Biochemist: What is the target, and where does the binder sit on it?

Structural biologist: It is a GNAT family N-acetyltransferase from Bacillales, possibly just one domain. The 75-residue minibinder pairs its fourth strand with a target strand and covers the neighbouring helices. Nothing here is measured: the structures and the effects on binding are all computed predictions.

Biochemist: The target sequence is MYASWRLIKKTPVSLFHGLCIHKKALEDKDILHLIIEERTSHEPVGYIIIAGLENPNKSLELRRITIAKKGKGYGKEALKIIKNWVFHVFNANRLWLDVKEDNLRALRLYQKQGFVLEGTLRECIKNGDGYDSLHVMSILRGEYTE

The starting binder is MEEYRFYVPAEGGYNEVVVKLYNDEGKNPRVEIVAISFDEDGKPRLYYRVIVYFKSEKEAEKFAKNFVKALKKQQ

Structure prediction before any mutation:
């Protein structure tokens, strides 16, 4: 499975204001859709998908994290909230993600947030005439300190 | 509609977390969660909004109660 995520490019994104996230997508209790908004402008600046809320293995996936503005600490703040909910509210044992090998900014962020590299899925995504690899990273409940 | 509000410590400030359980006369049972991060000066930073729809009010209640229970322990 490819869990991919991107920083939102070009502008603070208004695609969540069309709010054409189908109500049906919000009816899947296995998946959490989280919208991040700036306080003063109310503009959406990020979007996160967590999956596996009903996974009997207590292993939840950070399926998507998209942040409109880089370098403002929004990703770090969002990950702290997500870790808190995953481990304290949903009682997970494991929170995992994958990230493209060449996405060094995200890799550094995840490492600073306590994610541990588990391995690399070699050339698992076709990209034009080549292939991309994905690092798989995770945090275990016993490693989460708050 | 039922509403529960919590303030939990966070690095560099705190989070206000509001859990809303909607009872629209049996229509569209859902839970809305809004978390607001605040810095040490009490200035809001970001809103984090989640909405989840359920097949029944009982399922929505269970989800909300579990969330509330966890937040009470952190307060």
């Amino acid at each position: 499975m490819y869990a991919s995520w991107r920083l939102i490019k070009k502008t603070p994104v208004s695609l969540f204001h069309g709010l054409c996230i189908h109500k049906k997508a919000l009816e899947d209790k296995d998946i959490l859709h989280l919208i991040i908004e700036e306080r003063t402008s109310h503009e959406p600046v990020g979007y996160i998908i967590i999956a596996g809320l009903e996974n009997p293995n207590k292993s939840l996936e950070l399926r998507r994290i998209t942040i409109a503005k880089k370098g403002k600490g929004y990703g770090k703040e969002a990950l702290k909230i997500i870790k808190n909910w995953v481990f304290h509210v949903f009682n997970a044992n494991r929170l995992w993600l994958d990230v493209k090998e060449d996405n060094l900014r995200a890799l550094r962020l995840y490492q600073k947030q306590g994610f541990v590299l588990e391995g690399t899925l070699r050339e698992c995504i076709k990209n034009g005439d080549g292939y991309d690899s994905l690092h798989v990273m995770s945090i275990l409940r016993g490693e989460y300190t708050e | 509609m039922e509403e529960y509000r919590f303030y939990v410590p966070a690095e560099g400030g705190y989070n206000e977390v509001v859990v809303k359980l909607y009872n629209d006369e049996g229509k569209n049972p859902r839970v809305e969660i809004v978390a607001i991060s605040f810095d040490e000066d009490g200035k809001p930073r970001l809103y984090y909004r989640v909405i989840v729809y359920f097949k029944s009010e009982k399922e929505a209640e269970k989800f909300a109660k579990n969330f509330v229970k966890a937040l009470k322990k952190q307060q």

Estimate whether Q to N at position 74 of the binder improves, impairs or maintains binding.

Structural biologist: It likely impairs it severely. Q74, in the binder's helix, hydrogen-bonds to target N84 and rests against target H88. With asparagine, no reliable complex emerges. An amide one carbon shorter may be unable to reach its partner.

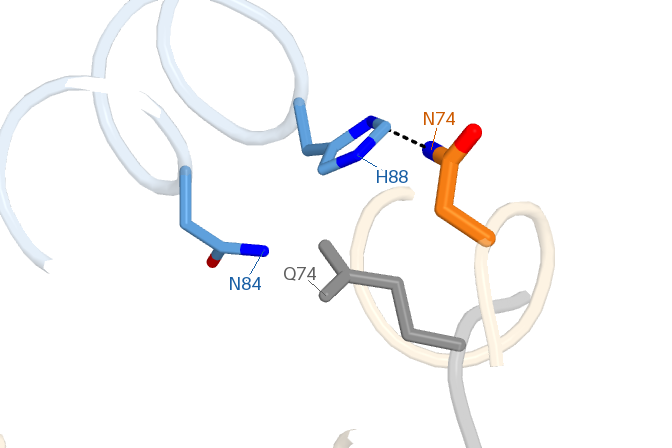
Q to N at binder position 74, with the old side chain gray, the new one orange, and target N84 and H88 blue. Throughout, dashed lines are the polar contacts of just the one model drawn; only those that persist from model to model count as bonds in the text.

Biochemist: Y to I at position 48: keep or toss?

Structural biologist: Keep; predicted binding improves, making this variant the incumbent, our best so far. The fourth-strand tyrosine touches target L34, I36, E77, A78 and I81 and hydrogen-bonds to that glutamate. Isoleucine retains only target L34, A78 and I81, while binder L46 gains target E77 and A78. That repacking may outweigh the lost bond.

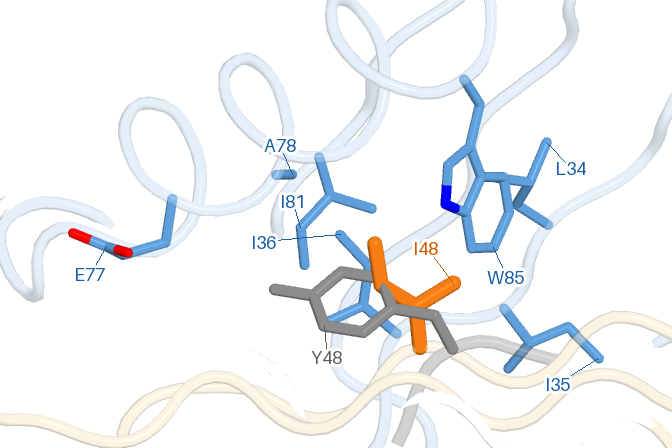
Y to I at position 48, with target L34, I36, E77, A78 and I81.

Biochemist: Is the variant with E to A at position 59 a stronger binder?

Structural biologist: No, it is predicted to be weaker. E59, in the binder's helix, forms a salt bridge with target K29. Alanine has no charge and makes no lasting contact, which suggests the ion pair is useful.

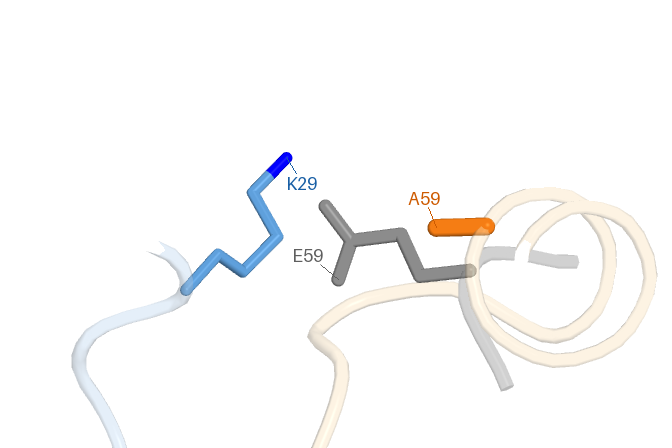
E to A at position 59, with target K29.

Biochemist: What does V to M at position 50 do to binding?

Structural biologist: Nothing notable; modelled binding holds steady, and valine stays. From the fourth strand, both side chains meet target L32, L34 and W85. This hydrophobic patch seems to accept the longer methionine without rewarding it.

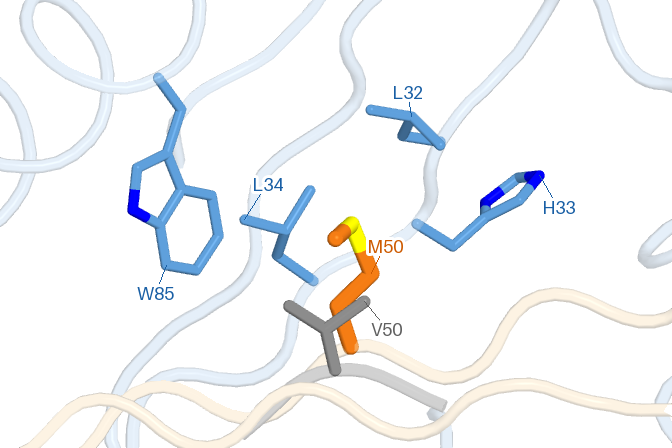
V to M at position 50, with target L32, L34 and W85.

Biochemist: I'm deciding whether to order I to L at position 33. Does it bind better or worse than the incumbent?

Structural biologist: Worse; computed binding drops. Both isomers lie against target W85 from the third strand. The variant adds some packing elsewhere but loses the hydrogen bond from binder S37 to target E77. Different branching may shift the fit, though the local contact doesn't explain the result.

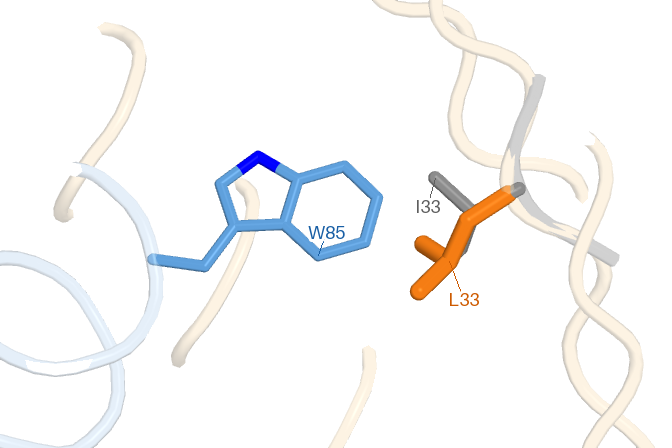
I to L at position 33, with target W85.

Biochemist: What is your estimate for F to L at position 67?

Structural biologist: It likely impairs binding greatly. F67 reaches from the binder's helix to target W85 and V89, and with leucine the binder cannot be placed with confidence. Leucine is hydrophobic too, so the ring's size or flat face probably matters.

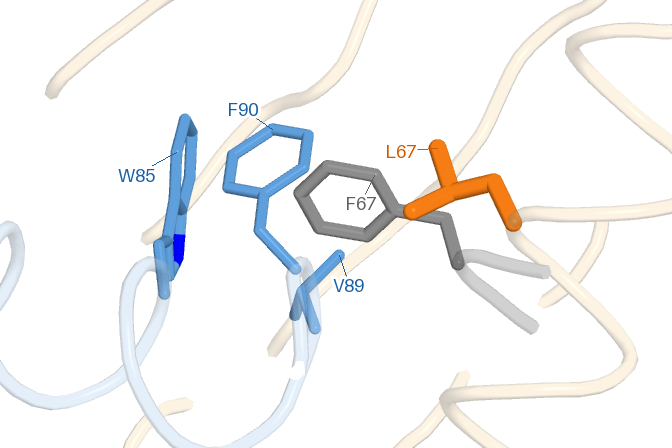
F to L at position 67, with target W85, V89 and F90.

Biochemist: A to W at position 70: keep or toss?

Structural biologist: Toss; predicted binding is far worse. This helix alanine sits against target V89, and the tryptophan variant has no dependable binding mode. A space that suits a methyl group probably cannot hold an indole.

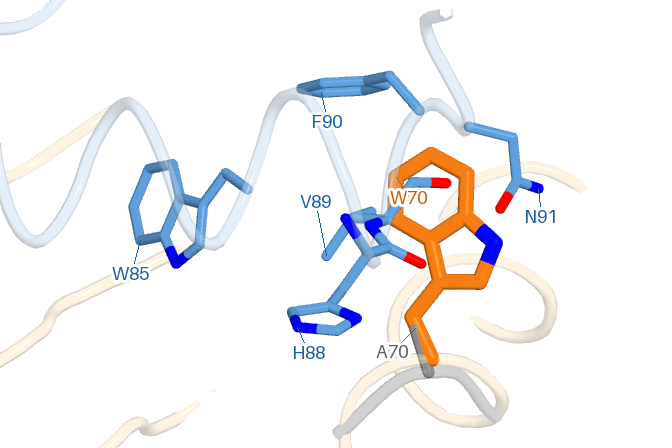
A to W at position 70, laid onto the earlier design's pose, with target W85, H88, V89 and F90.

Biochemist: Does Q to F at position 74 make a stronger binder?

Structural biologist: No, a weaker one is expected. Phenylalanine keeps the contact with target H88 but cannot hydrogen-bond to target N84, and extra packing elsewhere doesn't compensate. Together with the asparagine result, this suggests the position needs both a polar tip and glutamine's reach.

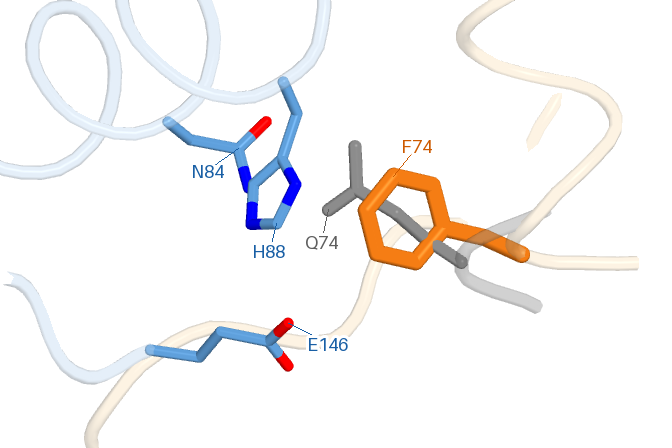
Q to F at position 74, with target N84, H88 and E146.

Biochemist: What does F to E at position 67 do?

Structural biologist: It sharply weakens predicted binding, leaving no credible docked arrangement. A carboxylate replaces the ring that covers target W85 and V89, presumably sacrificing packing while bringing charge to a nonpolar surface.

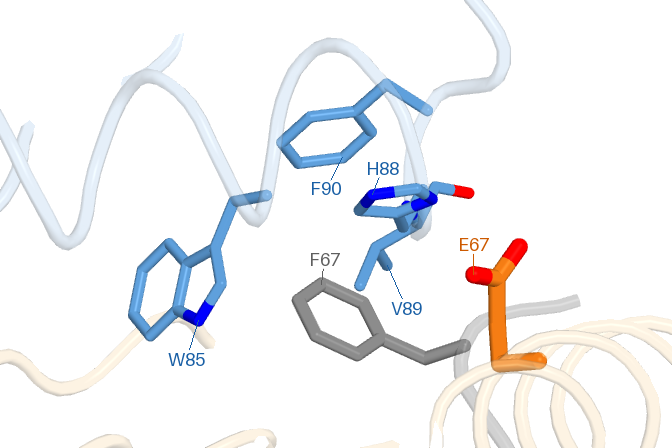
F to E at position 67, with target W85, H88, V89 and F90.

Biochemist: Suppose I order L to W at position 46. Is it better or worse than the incumbent?

Structural biologist: Much worse, by prediction. L46, on the binder's fourth strand, nestles among target I36, Y74, E77 and A78. Tryptophan keeps only target Y74 and E77, apparently too bulky for the recess. New hydrogen bonds from binder Y47 to target E37 and H42 don't rescue it.

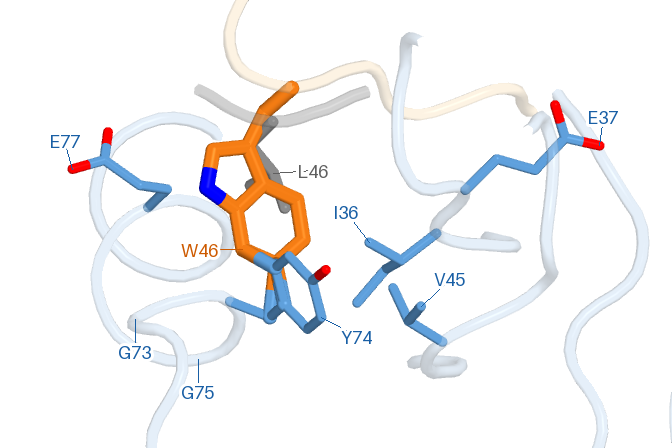
L to W at position 46, with target I36, Y74 and E77.

Biochemist: Estimate the effect of two edits together: V to E at position 17 and R to E at position 45.

Structural biologist: They likely impair binding badly. On the second strand, V17 has no consistent target contact, whereas glutamate touches and hydrogen-bonds to target W85. On the fourth, R45 forms a salt bridge with target E77, whereas glutamate only grazes target Y74. Charge repulsion at 45 or partial burial of charge at 17 could be responsible; neither edit is tested alone.

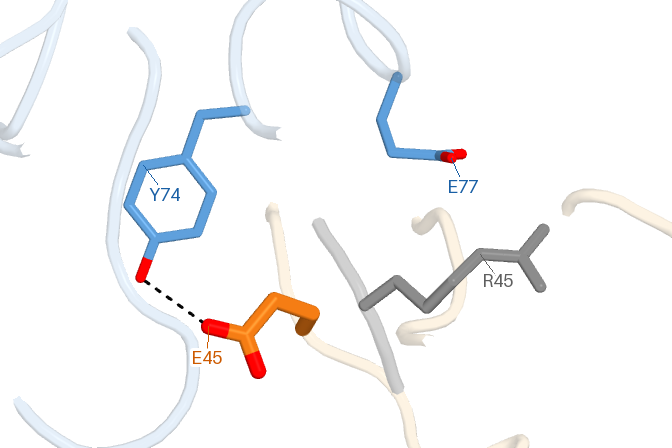
R to E at position 45, with target Y74 and E77.

Biochemist: F to Y at position 63: keep or toss?

Structural biologist: Toss; modelled binding falls steeply. F63, in the binder's helix, leans on target F90. Tyrosine loses that contact and merely brushes target L32, while binder L46 loses target A78. The added hydroxyl may be unwelcome in such nonpolar surroundings.

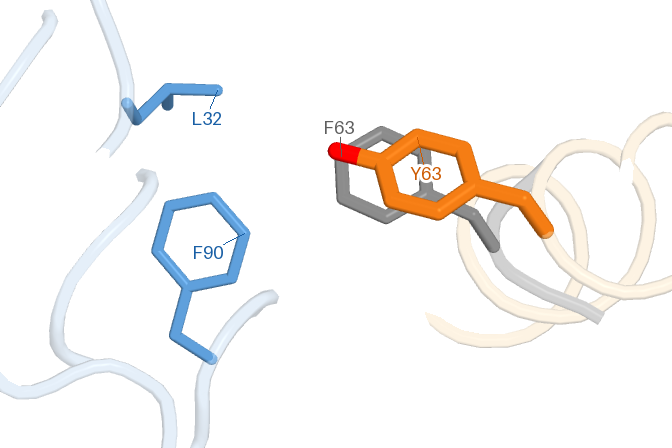
F to Y at position 63, with target L32 and F90.

Biochemist: Is the variant with I to S at position 48 and R to F at position 49 stronger?

Structural biologist: No, it is predicted to be far weaker, with no trustworthy placement. In the incumbent, I48 contacts target L34, A78 and I81, while R49 pairs its backbone with target I35 and its charge with target E37. Serine offers little hydrophobic surface and phenylalanine cannot form a salt bridge, so either or both could be at fault.

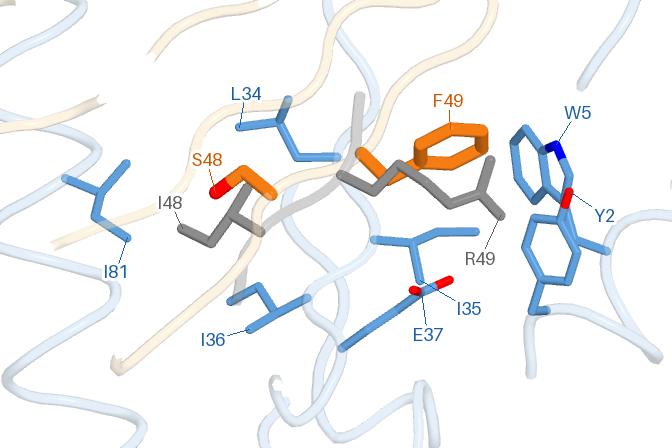
I to S at position 48 and R to F at position 49, with target L34, I35, E37 and I81.

Biochemist: What does Y to T at position 47 do to binding?

Structural biologist: It strengthens predicted binding, and this variant, still carrying I48, becomes the incumbent. Threonine gives up tyrosine's packing against target E37 but keeps the backbone hydrogen bond to it. Binder I48 gains target W85, while binder L46 loses target A78. Threonine favours strands, so it may steady the pairing.

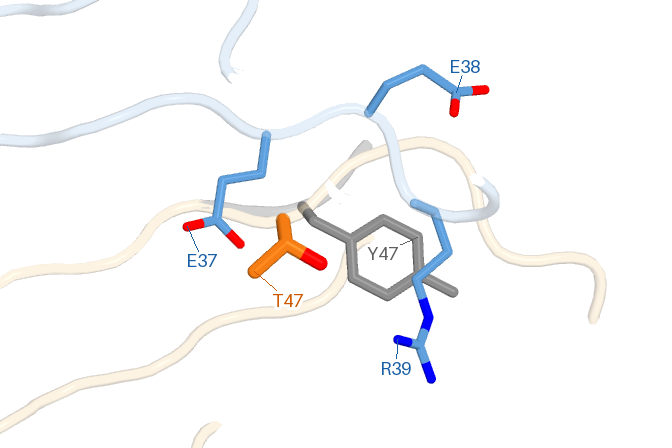
Y to T at position 47, with target E37, E38 and R39.

Biochemist: I'm considering ordering Y to V at position 53. Better or worse than the incumbent?

Structural biologist: Neither; expected binding is about the same, so tyrosine stays. At this end of the fourth strand, both residues make a backbone hydrogen bond with target L26 and touch target L26 and E27. The ring appears dispensable.

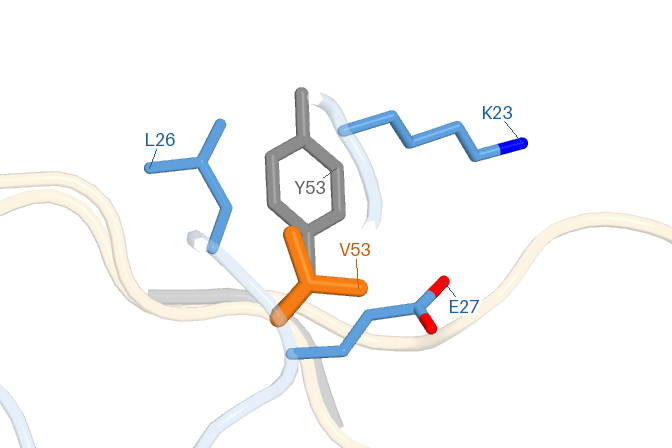
Y to V at position 53, with target K23, L26 and E27.

Biochemist: Estimate whether N to L at position 15, with I to Y at position 48, improves, impairs or maintains binding.

Structural biologist: It likely improves it, and both edits are kept. On the second strand, leucine meets target I81 as asparagine does, plausibly as a better hydrophobic match. Tyrosine regains target I36 and the hydrogen bond to target E77, but lacks isoleucine's contact with target W85. Binder R45 also gains a backbone hydrogen bond with target R39. Since tyrosine fares worse than isoleucine in the starting background, it is tempting to credit leucine, but no variant isolates either edit in this one.

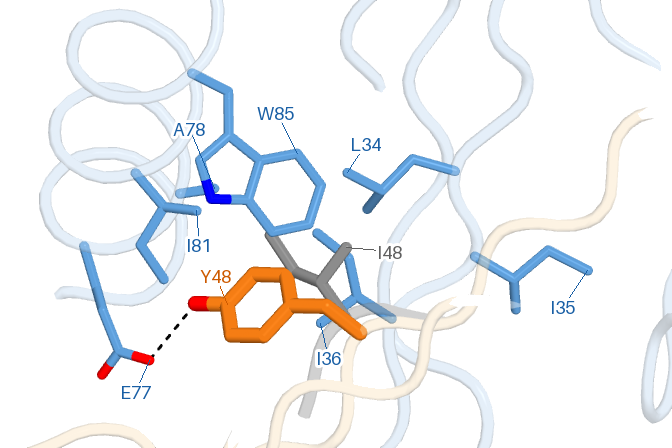
I to Y at position 48, with target L34, I36, E77, A78, I81 and W85.

Biochemist: Which design is best overall?

Structural biologist: That last variant, with the sequence MEEYRFYVPAEGGYLEVVVKLYNDEGKNPRVEIVAISFDEDGKPRLTYRVIVYFKSEKEAEKFAKNFVKALKKQQ

It differs from the start by N to L at position 15 and Y to T at position 47, with position 48 back to tyrosine. It is predicted to bind far better than the starting design, and its modelled interface is confident.

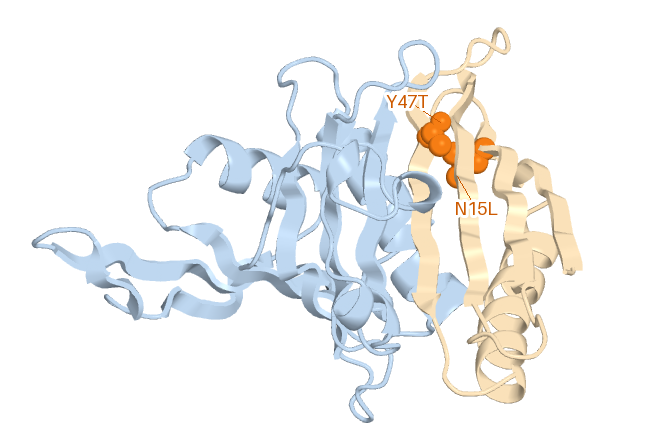
The final complex, with the target pale blue, the binder pale orange, and the changed side chains, L15 and T47, as orange spheres.

Biochemist: So what does this target want from a binder?

Structural biologist: The predictions favour a strand whose backbone pairs with target R39, E37 and I35 through binder positions 45, 47 and 49. Along it, they prefer threonine to tyrosine at 47 and leucine to tryptophan at 46, with isoleucine or tyrosine at 48 covering target L34, A78 and I81. Position 50 accepts valine or methionine, and 53 tyrosine or valine.

Against the target helix running through I81, W85 and F90, they favour closely fitted nonpolar side chains: isoleucine at 33, phenylalanine at 63 and 67, alanine at 70, and possibly leucine at 15. The preferred polar partners are glutamine at 74 for target N84 and glutamate at 59 for target K29. The arginines at 45 and 49 look worth keeping, though that evidence comes from paired edits.

They argue against bulk at 46 or 70, a hydroxyl at 63 and charge at 67. Even conservative swaps at 33, 67 and 74 lower predicted binding, so shape and reach seem to matter as well as chemical class.